Target, a bacterial HTH asnC-type domain-containing protein: MDIFDARLLNALQSRARATAEELSALVGLSPDACRKRVARLRASGLIEAEIAILDPARAGRGLMLIVEVTLQNERKRDLDRFKSAMQAAPEVMQCYYVTGNADFILMISARDMAEYEAFTRRHFFAEDNVLRFRTSAVMDRVKTGFAIPVEGD

Starting binder, a nanobody (VHH): EVQLVESGGGLVKPGGSLRLSCAASGRTSSIQIMAWFRQAPGKEREFVSAINWFGRTRYADSVKGRFTISRDNAKNSLYLQMNSLRAEDTAVYYCAASPYNPKKFLAGDFDYWGQGTLVTVSS

Here is the predicted structure of the unmutated complex.
Amino acid sequence: MDIFDARLLNALQSRARATAEELSALVGLSPDACRKRVARLRASGLIEAEIAILDPARAGRGLMLIVEVTLQNERKRDLDRFKSAMQAAPEVMQCYYVTGNADFILMISARDMAEYEAFTRRHFFAEDNVLRFRTSAVMDRVKTGFAIPVEGD
Amino acid sequence: EVQLVESGGGLVKPGGSLRLSCAASGRTSSIQIMAWFRQAPGKEREFVSAINWFGRTRYADSVKGRFTISRDNAKNSLYLQMNSLRAEDTAVYYCAASPYNPKKFLAGDFDYWGQGTLVTVSS
């Protein structure tokens, strides 16, 4: 990855809809060179996704929860079962298999506490392999984003 | 750090009623479940009842229908209403709390404990 690729990636992470002309002005390449490089970066899979990020409160799902989950058994089939359930659950925004005291850390959005309680019944209390969980309600979303700082060689 | 202090134990005749209280102090916002356990002489500490952050209650089969757990969040207090008391309910009753929601209610899953209050059910 060269410095121009890095500049393009940093620009696109805040301005995904930037035109080739706008990128040209930011990174010091011709618009055509920007187009060609961006096409290559997308084709390579380095740009994993291009998605809209919503305001949870304005979308009606302003109850944000961070949840630590501990499983009884961590055999591959048990992990895969839990991972699949979390992948399919629309309330789950993020799910990480982690080191430390918990096995998984979840980021969950819900409309209200009643919806979250129902979620815990379906996915934690009803599941034999869930040993325990801990819920932290998010009081302030201080910094929430996907940006990765990129430096050229 | 959470401190728990039980009160309300005493002597009562079979069929009688008694209400236990547990006052919580310290970092009480970290508590996600509170429970009552009991220990009869010569026996292991056993689960009696629990109430979680959502207000959902659980009871041991031996007390279901006779005991009622409740919580007053404004006072940081836990209660156990014990009705239709039997001799086998005689025990030291302990208030317990955890920052986690355990699936099973084993004594080892609770981080904070009171000193206990004695309940004696006797003729």
């Amino acid at each position: 990855m060269d410095i121009f690729d890095a500049r393009l990636l940093n620009a696109l992470q805040s301005r995904a809809r930037a035109t080739a002309e706008e990128l040209s002005a930011l990174v010091g390449l011709s618009p055509d060179a920007c187009r060609k490089r961006v096409a290559r970066l997308r084709a390579s899979g380095l740009i994993e996704a291009e998605i809209a990020i919503l305001d949870p409160a304005r979308a009606g799902r302003g109850l944000m929860l961070i949840v630590e989950v501990t499983l009884q058994n961590e055999r591959k089939r048990d992990l895969d079962r839990f991972k699949s359930a979390m992948q399919a659950a629309p309330e789950v925004m993020q799910c990480y298999y982690v080191t430390g005291n918990a096995d998984f850390i979840l980021m969950i959005s819900a409309r209200d506490m009643a919806e979250y309680e129902a979620f815990t019944r379906r996915h934690f209390f009803a599941e034999d392999n869930v040993l325990r969980f801990r819920t932290s309600a998010v009081m302030d979303r201080v910094k929430t984003g996907f940006a990765i700082p990129v430096e050229g060689d | 750090e959470v401190q728990l202090v039980e009160s309300g134990g005493g002597l009562v005749k079979p069929g009688g009623s008694l209400r236990l209280s547990c006052a919580a102090s310290g970092r009480t916002s970290s508590i996600q479940i509170m429970a009552w356990f009991r220990q009869a002489p010569g026996k292991e500490r056993e689960f009696v009842s629990a109430i979680n952050w959502f207000g959902r209650t659980r009871y041991a089969d031996s007390v279901k229908g006779r005991f009622t757990i409740s919580r007053d969040n404004a006072k940081n207090s836990l209660y156990l209403q014990m009705n239709s008391l039997r001799a086998e309910d005689t025990a030291v009753y302990y208030c317990a709390a955890s920052p986690y929601n355990p699936k099973k209610f084993l004594a080892g899953d609770f981080d904070y404990w009171g000193q206990g209050t004695l309940v004696t059910v006797s003729s």

The site lay along the target's Leu131–Thr135 strand, the loop carrying Glu127 and Asp128, and a helical surface that included Met113, Glu117, Arg121 and Phe125. Residues are numbered sequentially along each chain, without an antibody numbering scheme. All structures and binding outcomes were computed rather than measured.

Once Tyr100Trp was in the binder's CDR3, predicted affinity was higher. Tyrosine had packed against target Arg132 and Arg134. Tryptophan kept both and also reached Glu68 and Phe133, so its larger ring probably covered more of the strand surface. Binder Trp53 also picked up target Tyr116, and this variant became the current lead.

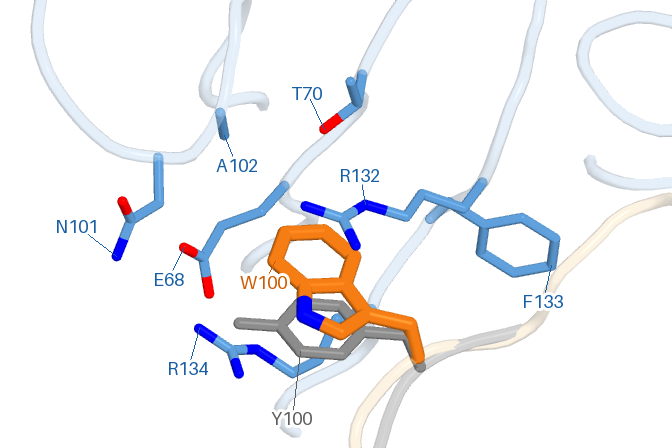
Tyr100Trp beside target Glu68, Arg132, Phe133 and Arg134, with the old side chain gray, the new one orange and target residues blue. Here and below, any dashes link polar atoms that lie close in one sampled model; a bond that most other predictions lack is treated as absent in the text.

The Trp100Glu variant's predicted affinity sank far below that of the current lead. Glutamate formed salt bridges with target Arg132 and Arg134 but gave up the packing on Glu68 and Phe133, while binder Gln32 lost its contact with target Arg134. Charge pairing apparently could not replace a broad aromatic face, and Trp100 stayed.

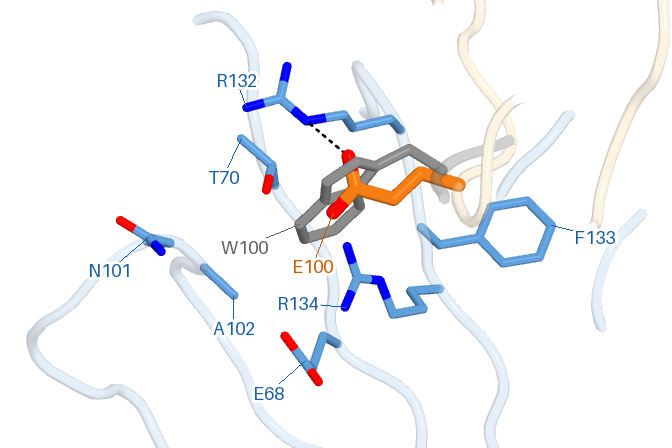
Trp100Glu with target Glu68, Arg132, Phe133 and Arg134.

The modelled interaction between the target and the Asn101Val variant benefited. Both residues at this CDR3 position packed on target Phe133 and shared a backbone hydrogen bond with it, but valine also reached Phe125. A small nonpolar side chain plausibly suited the two rings better than an amide. The substitution was carried forward, although binder Trp53 no longer met target Tyr116.

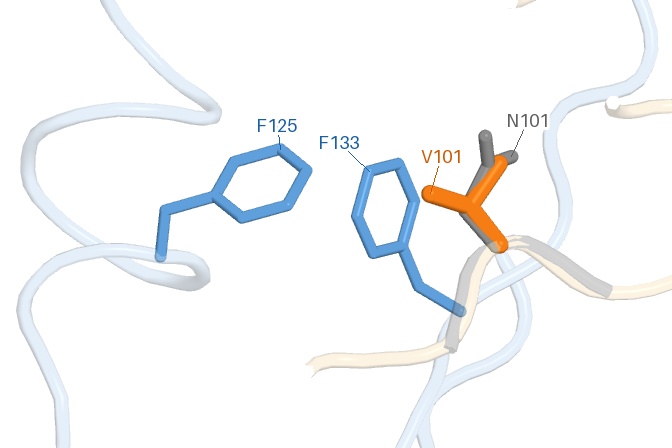
Asn101Val with target Phe125 and Phe133.

With Val101Phe in the sequence, computed affinity was much lower. Phenylalanine kept valine's contacts with target Phe125 and Phe133, but nearby binder Lys103 lost its backbone hydrogen bond to target Leu131. The bulkier ring may have pushed CDR3 out of line with the strand. Val101 was retained.

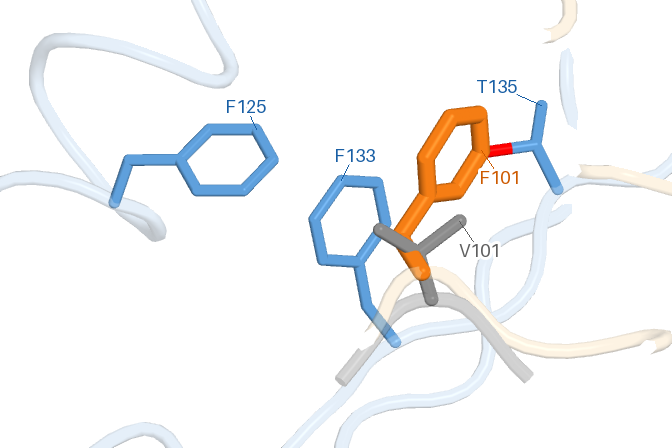
Val101Phe with target Phe125, Phe133 and Thr135.

The Arg56Lys variant's affinity was predicted to stay about level with the current lead. In CDR2, either residue formed a salt bridge with target Glu117 while sitting near the like charge of Arg121. Lysine added some packing on Glu117, but the balance of attraction and repulsion was presumably similar. Arg56 remained.

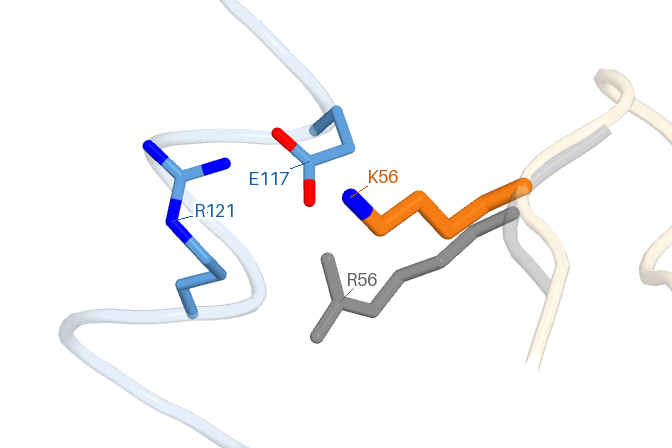
Arg56Lys with target Glu117 and Arg121.

The predicted interaction improved with Lys103Arg in CDR3. Lysine had rested on target Phe125 and hydrogen-bonded to the backbones of Glu127 and Leu131. Arginine preserved these contacts, added a hydrogen bond to the Phe125 backbone, and packed along Glu127, Asp128 and Val130. Its flat guanidinium group, with several hydrogen-bond donors, seemed to fit this loop more fully. The variant became the current lead.

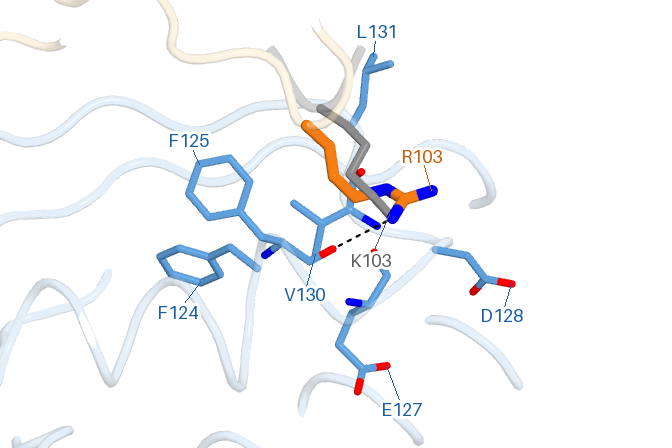
Lys103Arg with target Phe125, Glu127, Asp128, Val130 and Leu131.

Once Phe54Met was in CDR2, expected affinity was essentially unchanged. Methionine lay against target Met113, Tyr116 and Glu117 just as phenylalanine had, suggesting that a flexible hydrophobic chain could serve this patch as well as a ring. The current lead kept Phe54.

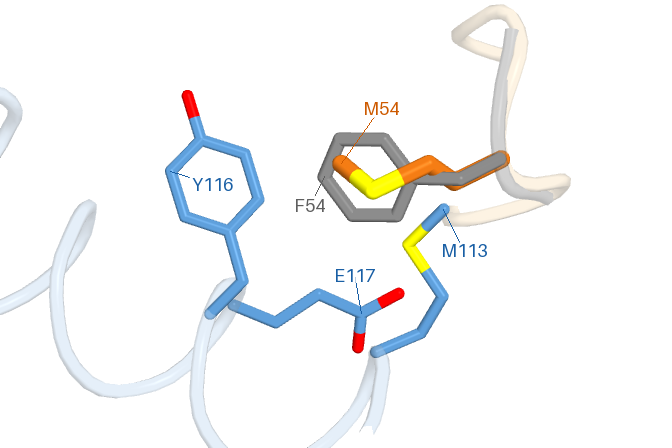
Phe54Met with target Met113, Tyr116 and Glu117.

The Phe105Val variant's computed affinity stayed close to that of the current lead. This CDR3 phenylalanine had only grazed target Phe125, and valine made no lasting contact, so there was probably little to lose. Binder Phe54 gained packing on target Thr120 and Phe133, and binder Arg56 on target Phe125, without evident net benefit. The substitution was not adopted.

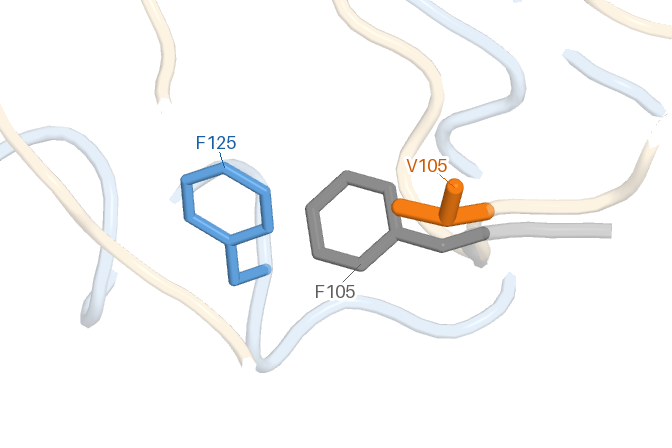
Phe105Val with target Phe125.

The modelled interaction between the target and the Arg103Glu variant suffered badly. Glutamate kept the backbone pairing with target Leu131 and found a hydrogen bond to Gln72, but it lost arginine's other contacts and placed a negative charge near Asp128. Binder Val101 also came away from target Phe125. Repulsion and the loss of side-chain donors were likely causes, and Arg103 stayed.

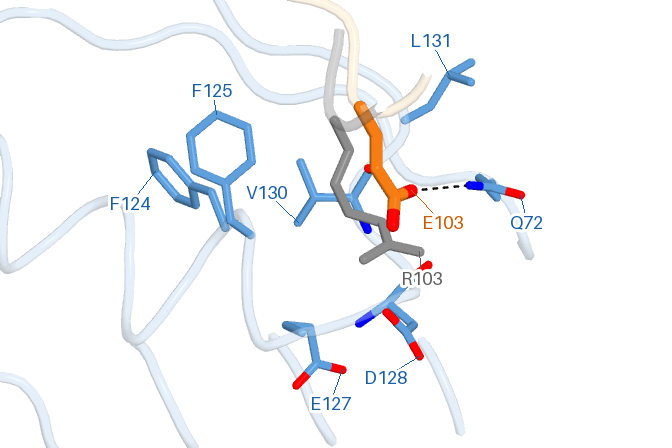
Arg103Glu with target Gln72, Phe125, Glu127, Asp128 and Leu131.

With Trp100Asn in place, predicted affinity was far lower. Asparagine touched only target Arg132, giving up Glu68, Phe133 and Arg134. Like the glutamate result, this pointed to a need for a large ring spanning the strand surface. Tryptophan was kept.

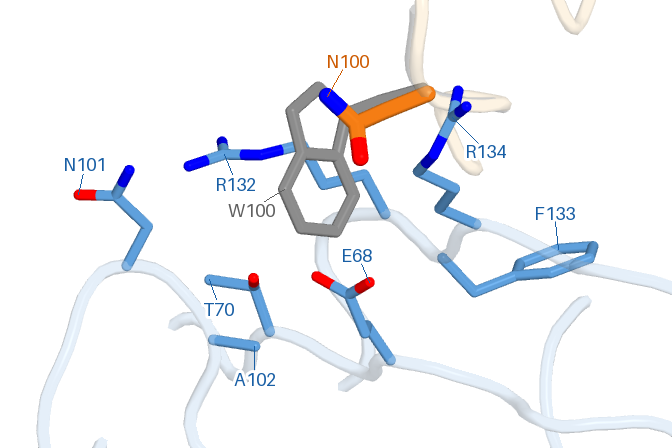
Trp100Asn with target Glu68, Arg132, Phe133 and Arg134.

The Gln32Leu variant's expected affinity fell far below that of the current lead. In CDR1, glutamine had packed on target Arg134 and Thr135 and hydrogen-bonded to the Thr135 backbone. Leucine, whose side chain cannot form that bond, held no stable contact, and binder Trp53, Arg56 and Arg103 each lost some packing. Gln32 appeared to anchor this edge of the interface and was retained.

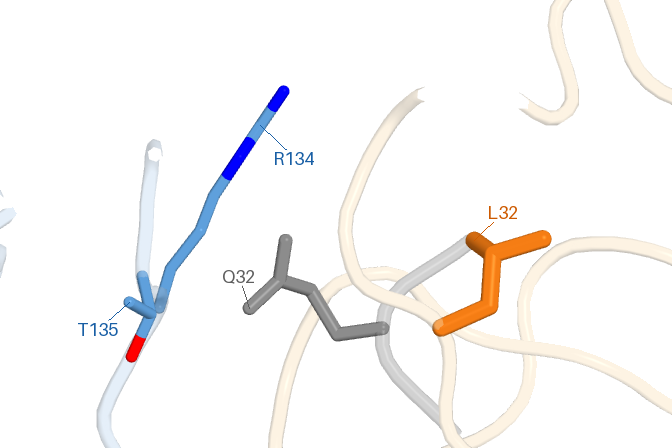
Gln32Leu with target Arg134 and Thr135.

The computed interaction was largely unaffected by Trp53Arg in CDR2. Tryptophan had lain against target Met113 and Thr135, whereas arginine only brushed Thr135. Neighbouring binder Phe54 traded target Tyr116 and Glu117 for Thr135, which may have made up for the missing ring. The current lead did not change.

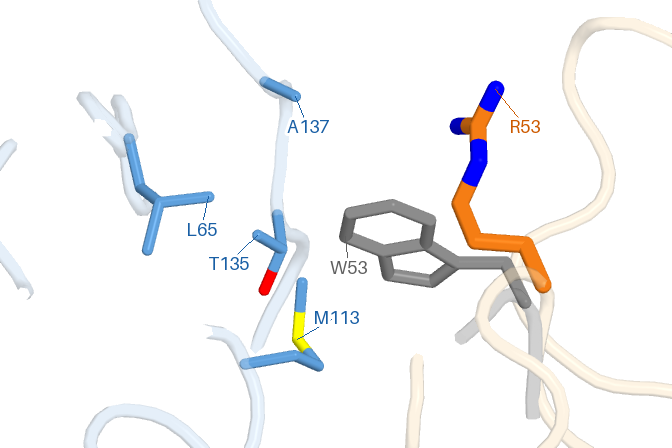
Trp53Arg with target Leu65, Met113, Thr135 and Ala137.

Once Gln32Ser was in the sequence, modelled affinity was much lower. Serine scarcely reached target Thr135 and lost both the hydrogen bond to its backbone and the packing on Arg134. Binder Arg103 also shed much of its packing. Taken with the leucine result, this suggested that the position needed length as well as a polar tip, and glutamine stayed.

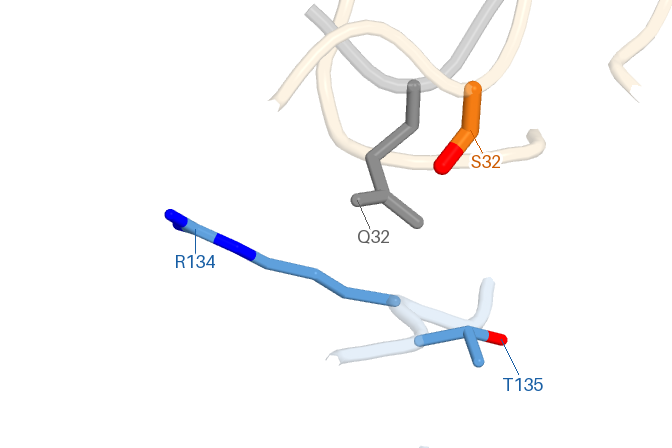
Gln32Ser with target Arg134 and Thr135.

The Trp53Met/Asp109Glu variant's predicted affinity rose above that of the current lead. Methionine exchanged tryptophan's packing on target Met113 and Thr135 for a light touch on Thr135. In CDR3, Glu109 just reached target Leu131, where aspartate had made no persistent contact. Binder Asn52 gained a hydrogen bond to target Glu117, and binder Phe54 again left target Tyr116 and Glu117 for Thr135. These contacts did not clearly explain the gain, and neither substitution was tested alone. Both were carried forward.

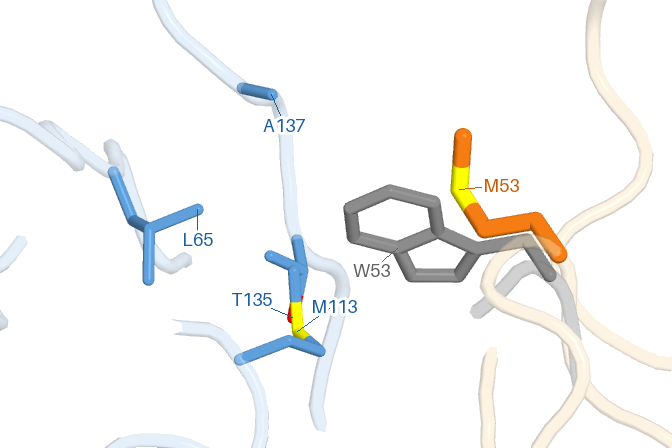
Trp53Met with target Leu65, Met113, Thr135 and Ala137.

The predicted interaction between the target and the Arg103Gln variant suffered. Glutamine hydrogen-bonded to the backbones of target Phe124, Glu127, Val130 and Leu131 and packed on Phe125 and Leu131. However, it lacked the salt bridge to Asp128 that arginine made in the current lead, as well as the packing on Glu127, Asp128 and Val130. A neutral donor seemed only a partial replacement, so Arg103 remained.

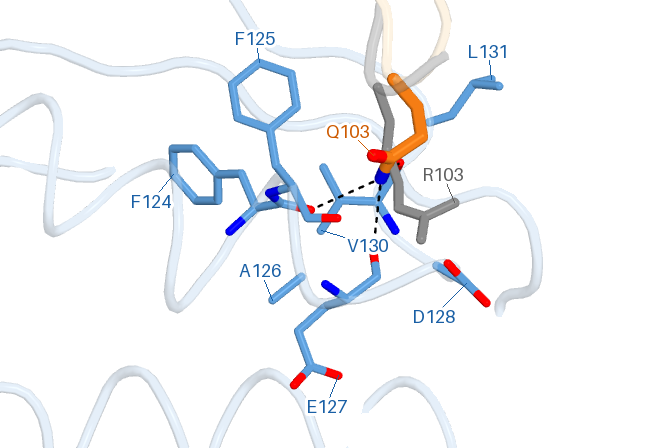
Arg103Gln with target Phe124, Phe125, Glu127, Asp128, Val130 and Leu131.

The best design overall was Trp53Met/Tyr100Trp/Asn101Val/Lys103Arg/Asp109Glu. It was predicted to bind far better than the starting nanobody, and its interface was modelled with confidence.

Final binder: EVQLVESGGGLVKPGGSLRLSCAASGRTSSIQIMAWFRQAPGKEREFVSAINMFGRTRYADSVKGRFTISRDNAKNSLYLQMNSLRAEDTAVYYCAASPWVPRKFLAGEFDYWGQGTLVTVSS

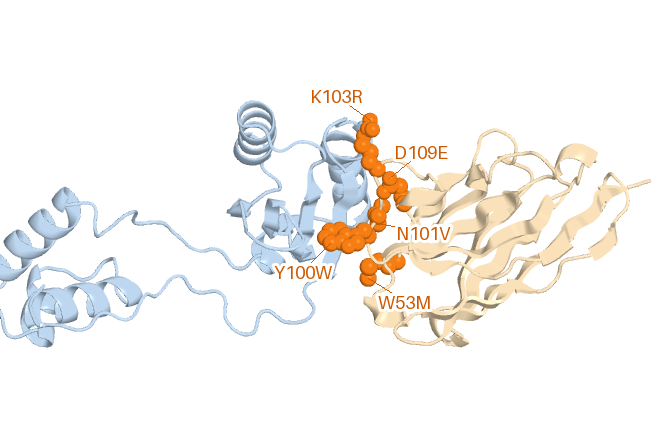
The final complex, with the target pale blue, the binder pale orange and the side chains that differ from the start as orange spheres.

Against this target, the predictions favored an interface carried by binder positions 32, 100, 101 and 103. They preferred glutamine at 32 to reach the backbone of target Thr135, and tryptophan at 100 to cover target Glu68 and Arg132–Arg134. At 101 they favored a compact hydrophobic valine against target Phe125 and Phe133, and at 103 an arginine offering hydrogen bonds and positive charge to the target loop around Asp128, with the backbone pairing to Leu131 and Phe133 intact. Binder positions 53, 54, 56 and 105 tolerated the substitutions tried, while Met53 and Glu109 were supported only as a pair. The predictions argued against leucine or a short side chain at 32, small polar or acidic residues at 100 even when they formed salt bridges, a bulky ring at 101, and removing or especially reversing the charge at 103.